# An antibody Fv against an SCP2 domain-containing protein

The target was an SCP2 domain-containing protein from Chloroflexota, possibly a single domain of it.

Target sequence (residues named without a prefix): MPPTIKELMTEVIKTAFVPEKAAGVDTVVQFKFTGSQASDWFVVIKDQTCECTEGLHASPRMTMTADSDDYIKIATGEMDATMAFMKGKVKVAGDMGVALSMGKYFKFGKES

Starting Fv (heavy chain H:, light chain L:, each numbered sequentially): VH: EVQLQESGTELVKPGASVKISCKASGYDLNEHIIHWVKQRPEQGLEWIGYIFPLLGAIKYNEKFKVKATLTADQSSSTAYMQLNSLTSEDSAVYFCKRVILFQPAIEYWGQGTTLTVSS VL: DIELTQSPSSLSASLGGKVTITCKASQDIEKELGWYQHKPGKGPRLLIHYASSLLPGIPSRFRGSGSGRDYSFSISNLEGGDIATYYCLQYFNLLTFGGGTKLEIK

A model of the two together, with the target as the first chain:
């Protein structure tokens, strides 16, 4: 069974977070999911921890928008993350530097 | 504006290796995804693979996984493709293509590097 | 692996005419298909992405259509500058080019 968006944002994202790569980071990223599991979640990265909360943040540094099914495929490794960004499956608004850095803070999929 | 500088024409012997470069001036390599494409008259265009230096992500066409090694040098804004164990089938024009992350419809293509493998 | 079967491999047509090229994928690629023009001595040029969306600066006489596995590309009102080899490219799962279509104008 593939994970739900709620499971990804409440459980998996914490496991994927790499605190060693987030030294000095203090940022907020908004996720906006569309499609079958439409919902909004924001992630606060601060003091080498990440906290994910359902809802809209008042002032995120960057917003990522994706179809929920596509995001699940990315998170499970079924869809290549770089290709997903290249073909526009993940839309980004706001601080592009934060968007580029998100890949450093999270290790998607299992360690090989 | 992105300008691409590639290796020029390469003439090499069978069994050797060659390293082809693709340099972009005035731009940070971290923002680019670099694809490599092989062209032979009878075979058309073939995608070899990509490298995304910011994340250290590399993907290969399975056909080229042993033949090609993709690397990048961020300090010089240069992407490289090494081709190993050269045969006459490796004689081709090789293109680099740079795609800017978040603007994927915008593509920058090099002029091509002609590789000739002859005994 | 996703295969693209592009047809025909070559075409000959008259100035002002119309040509159509087809590209069939081995599976549903959800319109994640582009069309390239390639002229000798130059890098390929992306004309159409997402099956039917023209890139900025590309004349509307170039058209793409299709869904699922079946895609087509046409050029109307042919000009001498259209002499090239044309390729489809799928980007649904990694990248695969079609075999190409060489266009000549008599």

All structures and changes in binding were computed, and none was checked by experiment.

## The light chain beside Lys87 and Lys89

Trial 1 made L:Glu32Gln and L:Phe92Tyr in the starting design, the first parent. L:Glu32 had formed salt bridges with Lys87 and Lys89, and the backbone of L:Phe92 had hydrogen-bonded to Lys87. In terms of predicted binding, the pair made the Fv far inferior to the parent. The variant could not be placed reliably on the target. Lost charge pairing was a plausible cause, but the added hydroxyl could also have mattered.

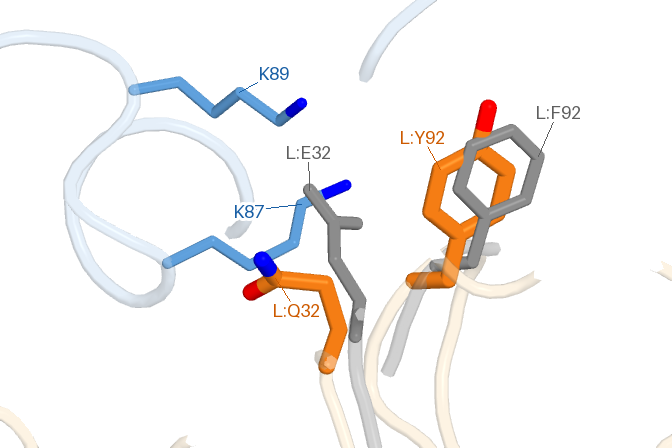
L:Glu32Gln and L:Phe92Tyr near Lys87 and Lys89, with old side chains gray, new ones orange and target residues blue. Only one of the repeated predictions is pictured each time, with dashes for its possible hydrogen bonds; the text follows the consensus of the predictions, so the two can differ.

Trial 2 made L:Glu32Gln alone, at the carboxylate bridging those lysines. The computed outcome for engagement of the target was a loss, again without a dependable pose. Glutamine keeps the size of glutamate but not its charge, so the lysines probably needed an acidic partner. The drop was smaller than in trial 1, suggesting that L:Phe92Tyr had added a cost there.

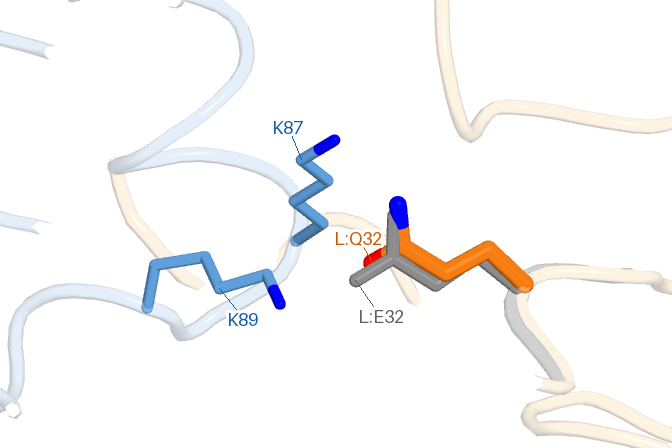
L:Glu32Gln with Lys87 and Lys89.

## CDR-H3 and CDR-L3 along Phe85 to Lys87

Trial 3 introduced H:Leu101Ile, where the leucine had rested against Phe85. The predicted effect on target engagement was an improvement, and this variant became the parent. Isoleucine also lay against Phe85, so the contacts alone did not explain the gain. Its branch at the β-carbon may have steadied the loop or fitted the ring more closely.

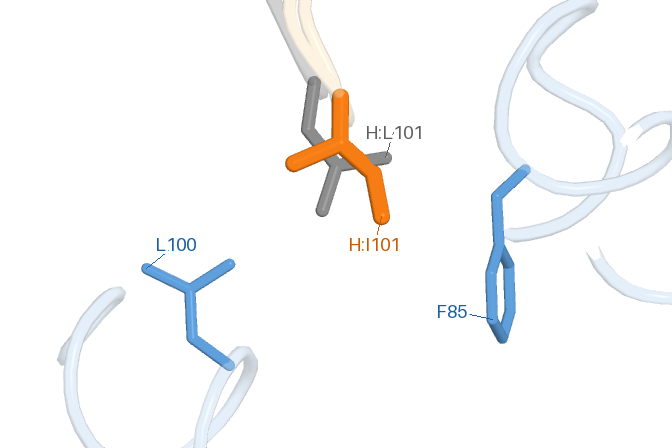
H:Leu101Ile with Phe85 and Leu100.

Trial 4 combined H:Ile101Leu with H:Ile106Pro. H:Ile101 had touched Phe85, while H:Ile106 had no persistent target contact. Once both were introduced, the Fv was predicted to bind much more weakly, and its pose was uncertain. The reversion undid the previous gain, but the size of the loss suggested that proline, which restricts the backbone, also disturbed the base of CDR-H3.

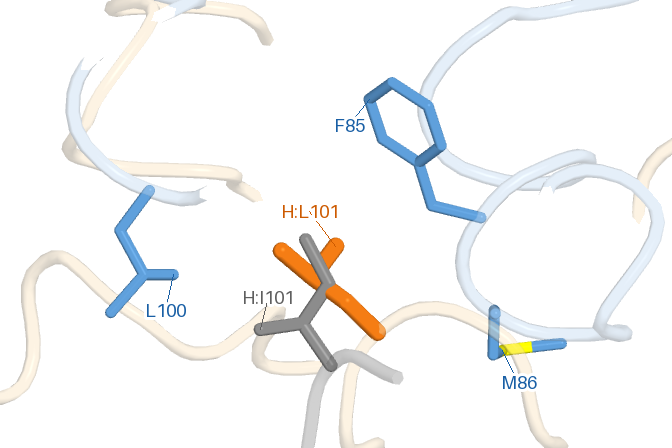
H:Ile101Leu with Phe85, Met86 and Leu100.

Trial 5 made L:Tyr91Phe, at a residue whose backbone had hydrogen-bonded to Lys87. According to the model, this likely had little effect on binding, and the parent was retained. Phenylalanine kept the bond and leaned against Lys87. L:Tyr50 gained a hydrogen bond to that lysine's backbone, while H:Pro104 lost contact with it. The hydroxyl at L:91 thus seemed dispensable.

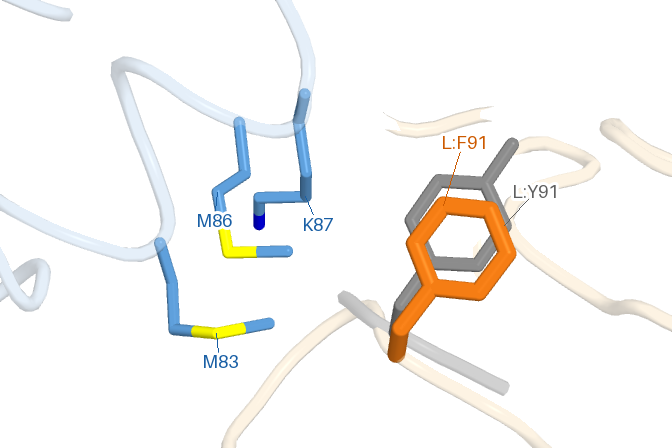
L:Tyr91Phe with Met83, Met86 and Lys87.

## The helical face around Thr82, Met83, Phe85 and Met86

Trial 6 made H:Leu55Ile in CDR-H2, where the leucine had only grazed Phe85. Carrying it, the Fv was predicted to be a weaker binder than the parent. Isoleucine settled against the target's Gly103 instead, which did not clearly account for the loss. The same exchange had helped at H:101, so its value apparently depended on local shape.

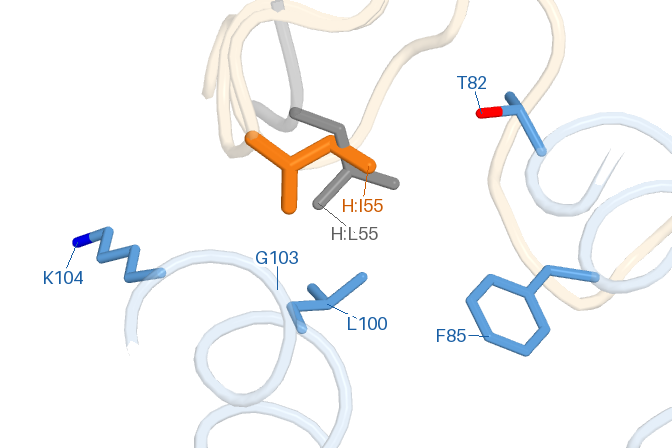
H:Leu55Ile with Phe85, Leu100 and Gly103.

Trial 7 made H:Val99Leu, replacing a valine that had lain against Met86. In modelled binding, the variant was inferior to the parent, and no reliable pose emerged. Leucine is just as nonpolar but reaches farther, so it may have crowded the space occupied by Met86.

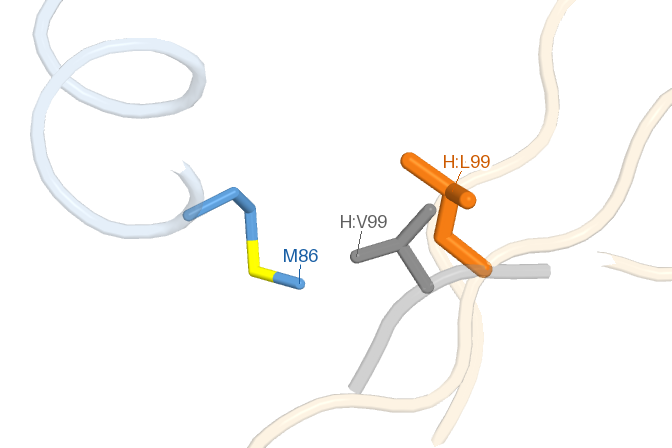
H:Val99Leu with Met86.

Trial 8 introduced H:His35Pro, at a histidine that had also contacted Met86. The predicted outcome was a large loss, with the complex poorly defined. Proline removed the imidazole ring and a backbone hydrogen-bond donor, so it probably damaged both the contact and the strand supporting CDR-H1.

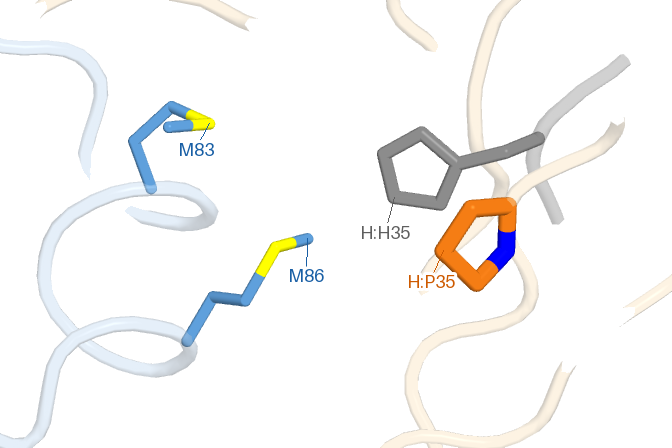
H:His35Pro with Met83 and Met86.

Trial 9 paired H:Ala105Pro with L:Leu94Gly. The alanine had made no lasting target contact, and the leucine had just brushed Met83. Computed engagement was greatly reduced relative to the parent, and the Fv had no trustworthy placement. Proline stiffens a backbone and glycine loosens one, so either could have distorted its loop despite the scant direct contact.

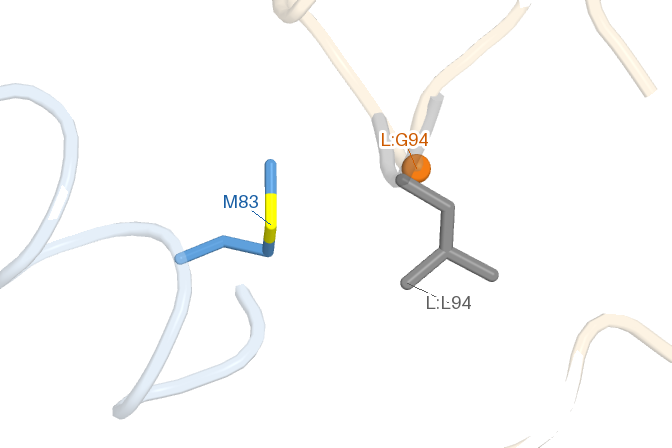
L:Leu94Gly with Met83.

Trial 10 made H:Phe52Ile, where the ring had sat against Thr82. With this substitution, the Fv became a much weaker binder in the prediction and lacked a well-defined pose. Nonpolar character alone seemed insufficient, perhaps because isoleucine could not cover the helix as a broad, flat ring did.

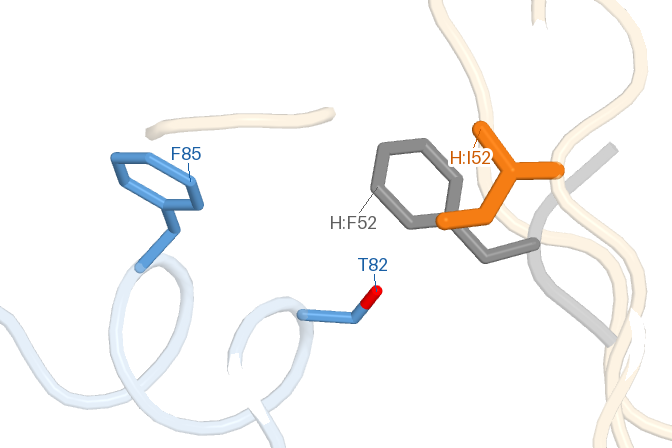
H:Phe52Ile with Thr82 and Phe85.

Trial 11 made H:Ile101Thr, at the isoleucine contacting Phe85. The model indicated that this likely diminished binding sharply, and it gave no convincing pose. Threonine is also β-branched, but is smaller and polar. Taken with trial 3, this suggested that H:101 needed nonpolar bulk first, with branching as a refinement.

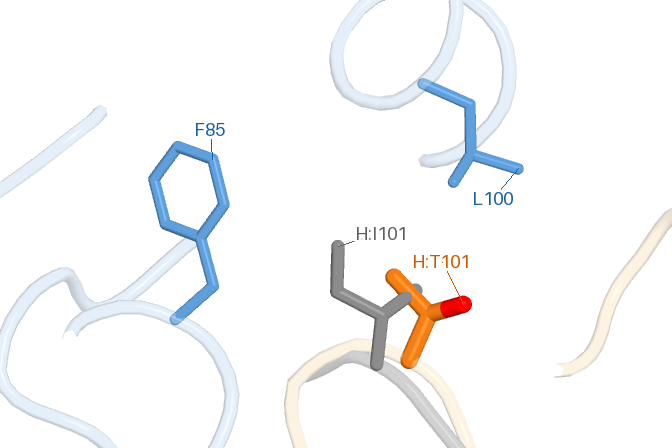
H:Ile101Thr with Phe85 and Leu100.

Trial 12 combined H:Phe52Ile with H:Leu55Ala, at the ring against Thr82 and the leucine skimming Phe85. Carrying both, the Fv was expected to bind far more weakly than the parent, and its position was unresolved. H:Phe52Ile alone had already caused a large loss, so the alanine evidently offered no rescue, and its own effect remained unknown.

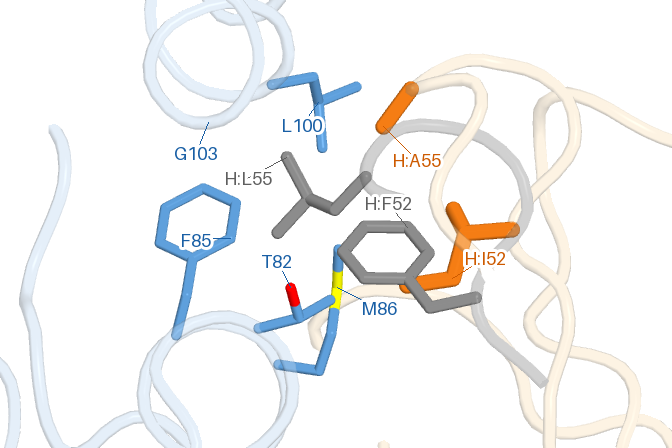
H:Phe52Ile and H:Leu55Ala with Thr82, Phe85, Met86 and Leu100.

Trial 13 made H:Ile33Lys and L:Leu95Arg. The isoleucine had touched Thr82 and Met86, and the leucine had touched Met83. For predicted binding, the pair left the Fv far inferior to the parent, without a credible pose. Both substitutions put long, charged side chains against a largely nonpolar patch, where shedding water would presumably be costly. Their shares of the loss could not be separated.

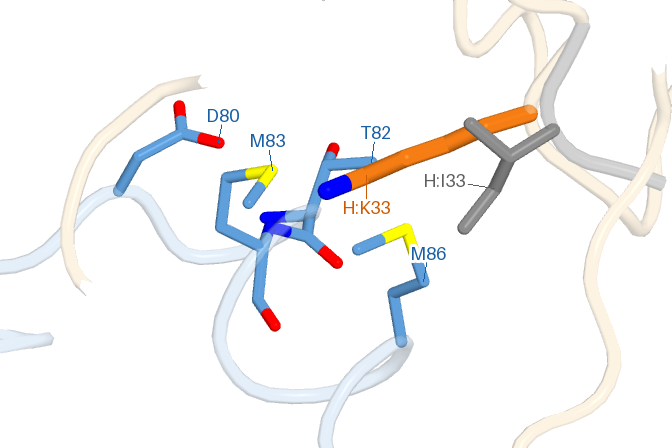
H:Ile33Lys with Asp80, Thr82, Met83 and Met86.

## The CDR-H3 tip and the target's Val92 strand

Trial 14 combined H:Ile100Glu with H:Phe102Tyr. H:Ile100 had no consistent target contact, whereas H:Phe102 had nestled among Phe85, Val92, Met96, Ala99 and Leu100. The computed outcome was a large improvement, and the variant became the parent.

H:Tyr102 stayed against Phe85 but now lay along Gly88 and Lys91. It hydrogen-bonded to the backbone of Val92, and its own backbone bonded to that of Met86. H:Glu100 only grazed Met86, and H:His35 gained contact with Met83. The new hydrogen bonds offered a plausible explanation, since they can fix a loop's position more precisely than nonpolar contact alone. However, glutamate might have helped through loop shape or attraction to the target's lysines, and neither substitution was tried alone.

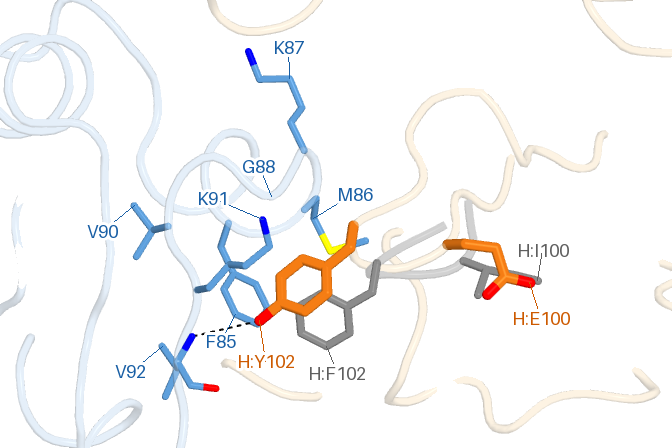
H:Phe102Tyr and H:Ile100Glu with Phe85, Met86, Gly88, Lys91 and Val92.

## The surroundings of Asp80 to Lys87

Trial 15 made H:Phe52Leu, at a ring that now spanned Thr82, Phe85 and Met86. Predicted engagement was reduced relative to the parent. Leucine kept Thr82 and Met86 but missed Phe85, and H:His35 lost its contact with Met83. As in trial 10, an aliphatic side chain seemed unable to replace the ring's breadth.

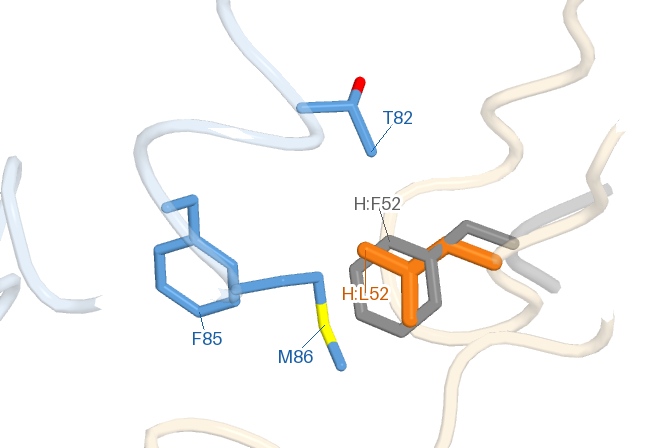
H:Phe52Leu with Thr82, Phe85 and Met86.

Trial 16 paired H:Glu100Asp with L:Tyr91Leu. The glutamate had lightly touched Met86, and the tyrosine had met Lys87 through both close contact and a backbone hydrogen bond. Once these were introduced, the Fv was predicted to be a weaker binder.

Both new residues kept those contacts, but the pose shifted. H:Phe52 lost Phe85 and Met86, and H:Ala57 lost Thr82. New contacts of H:Ile33 with Thr82, H:Ile101 with Leu100 and H:Tyr102 with Met96 apparently did not compensate. Either the shorter acid or the missing ring could have caused the shift.

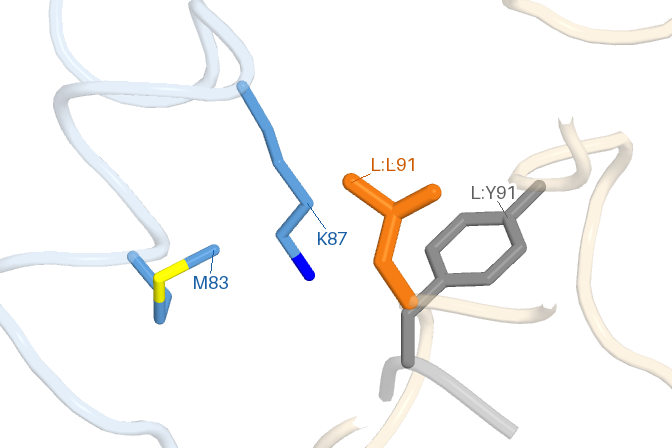
L:Tyr91Leu with Met83 and Lys87.

Trial 17 made H:Ile33Val, trimming a side chain that had rested on Met86. By the model's account, binding was likely about unchanged, and the parent was kept. Valine still reached Met86, although H:Ala57 lost contact with Thr82. The extra carbon of isoleucine seemed to add little.

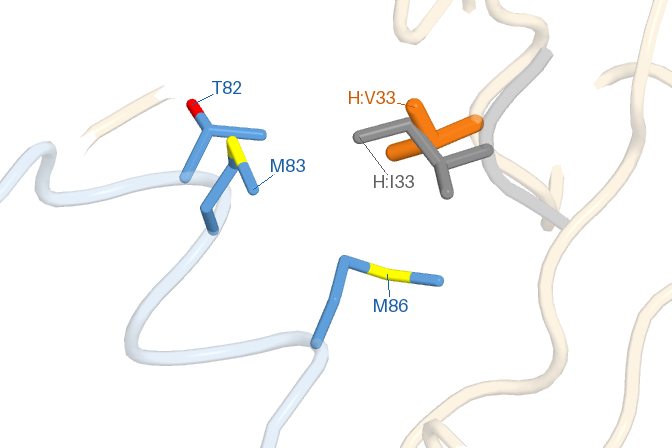
H:Ile33Val with Thr82, Met83 and Met86.

Trial 18 combined H:Tyr50Arg with L:Phe92Ala. H:Tyr50 had hydrogen-bonded to Asp80 and Thr82 while lying against them and Met83. L:Phe92 had touched Met79 and bonded to Lys87 through its backbone. Carrying both, the Fv was predicted to be a far weaker binder, and it could not be positioned with confidence. Arginine could in principle pair with Asp80, but losing either ring, or both, probably outweighed any such attraction.

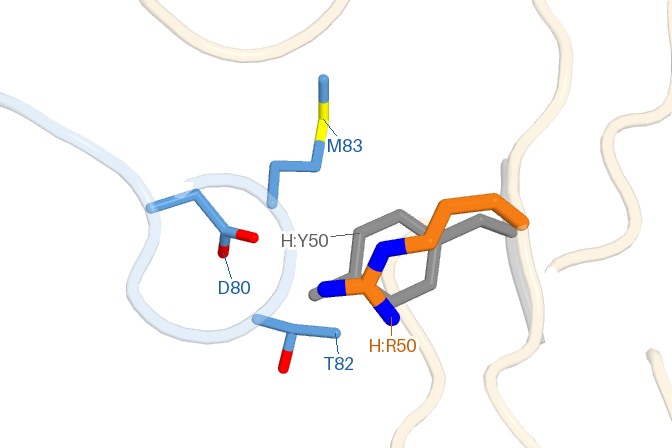
H:Tyr50Arg with Asp80, Thr82 and Met83.

## The interface as a whole

The best design came from trial 14 and carried H:Ile100Glu, H:Leu101Ile and H:Phe102Tyr. It was predicted to bind far better than the starting Fv, with moderate confidence in the modelled interface.

Final sequence: VH: EVQLQESGTELVKPGASVKISCKASGYDLNEHIIHWVKQRPEQGLEWIGYIFPLLGAIKYNEKFKVKATLTADQSSSTAYMQLNSLTSEDSAVYFCKRVEIYQPAIEYWGQGTTLTVSS VL: DIELTQSPSSLSASLGGKVTITCKASQDIEKELGWYQHKPGKGPRLLIHYASSLLPGIPSRFRGSGSGRDYSFSISNLEGGDIATYYCLQYFNLLTFGGGTKLEIK

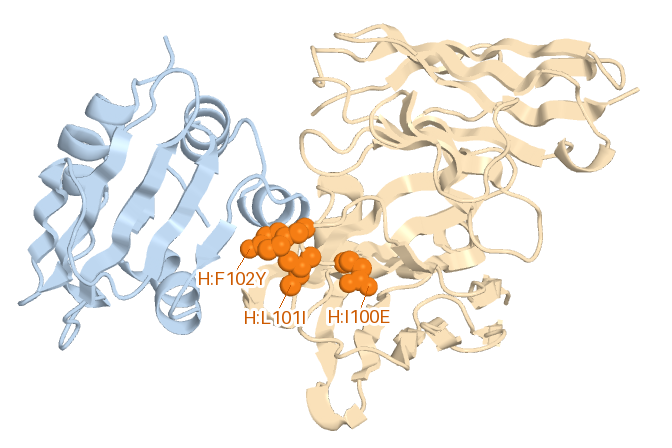
The final complex, with the target pale blue, the binder pale orange and side chains differing from the start as orange spheres.

The predictions favored close nonpolar coverage of the helix bearing Thr82, Met83, Phe85 and Met86. That meant an aromatic ring at H:52, isoleucine at H:101, valine rather than leucine at H:99, and isoleucine or valine at H:33. Leucine was preferred to isoleucine at H:55, and L:Leu95 covered Met83.

Around this patch, they favored polar partners. H:Tyr102, introduced together with H:Glu100, bonded to the backbones of Met86 and Val92. H:Tyr50 and H:Lys59 engaged Asp80, and an acid at L:32 paired with Lys87 and Lys89. Lys87 also bonded to the backbones of L:91 and L:92, with tyrosine and phenylalanine serving about equally at L:91.

The predictions argued against neutralizing L:32, removing the H:52 ring, making H:101 small and polar, or placing proline at H:35. On evidence from paired substitutions only, they also disfavored positive charges against the methionines, proline or glycine near the ends of the CDR3 loops, and loss of the rings at H:50, L:91 and L:92.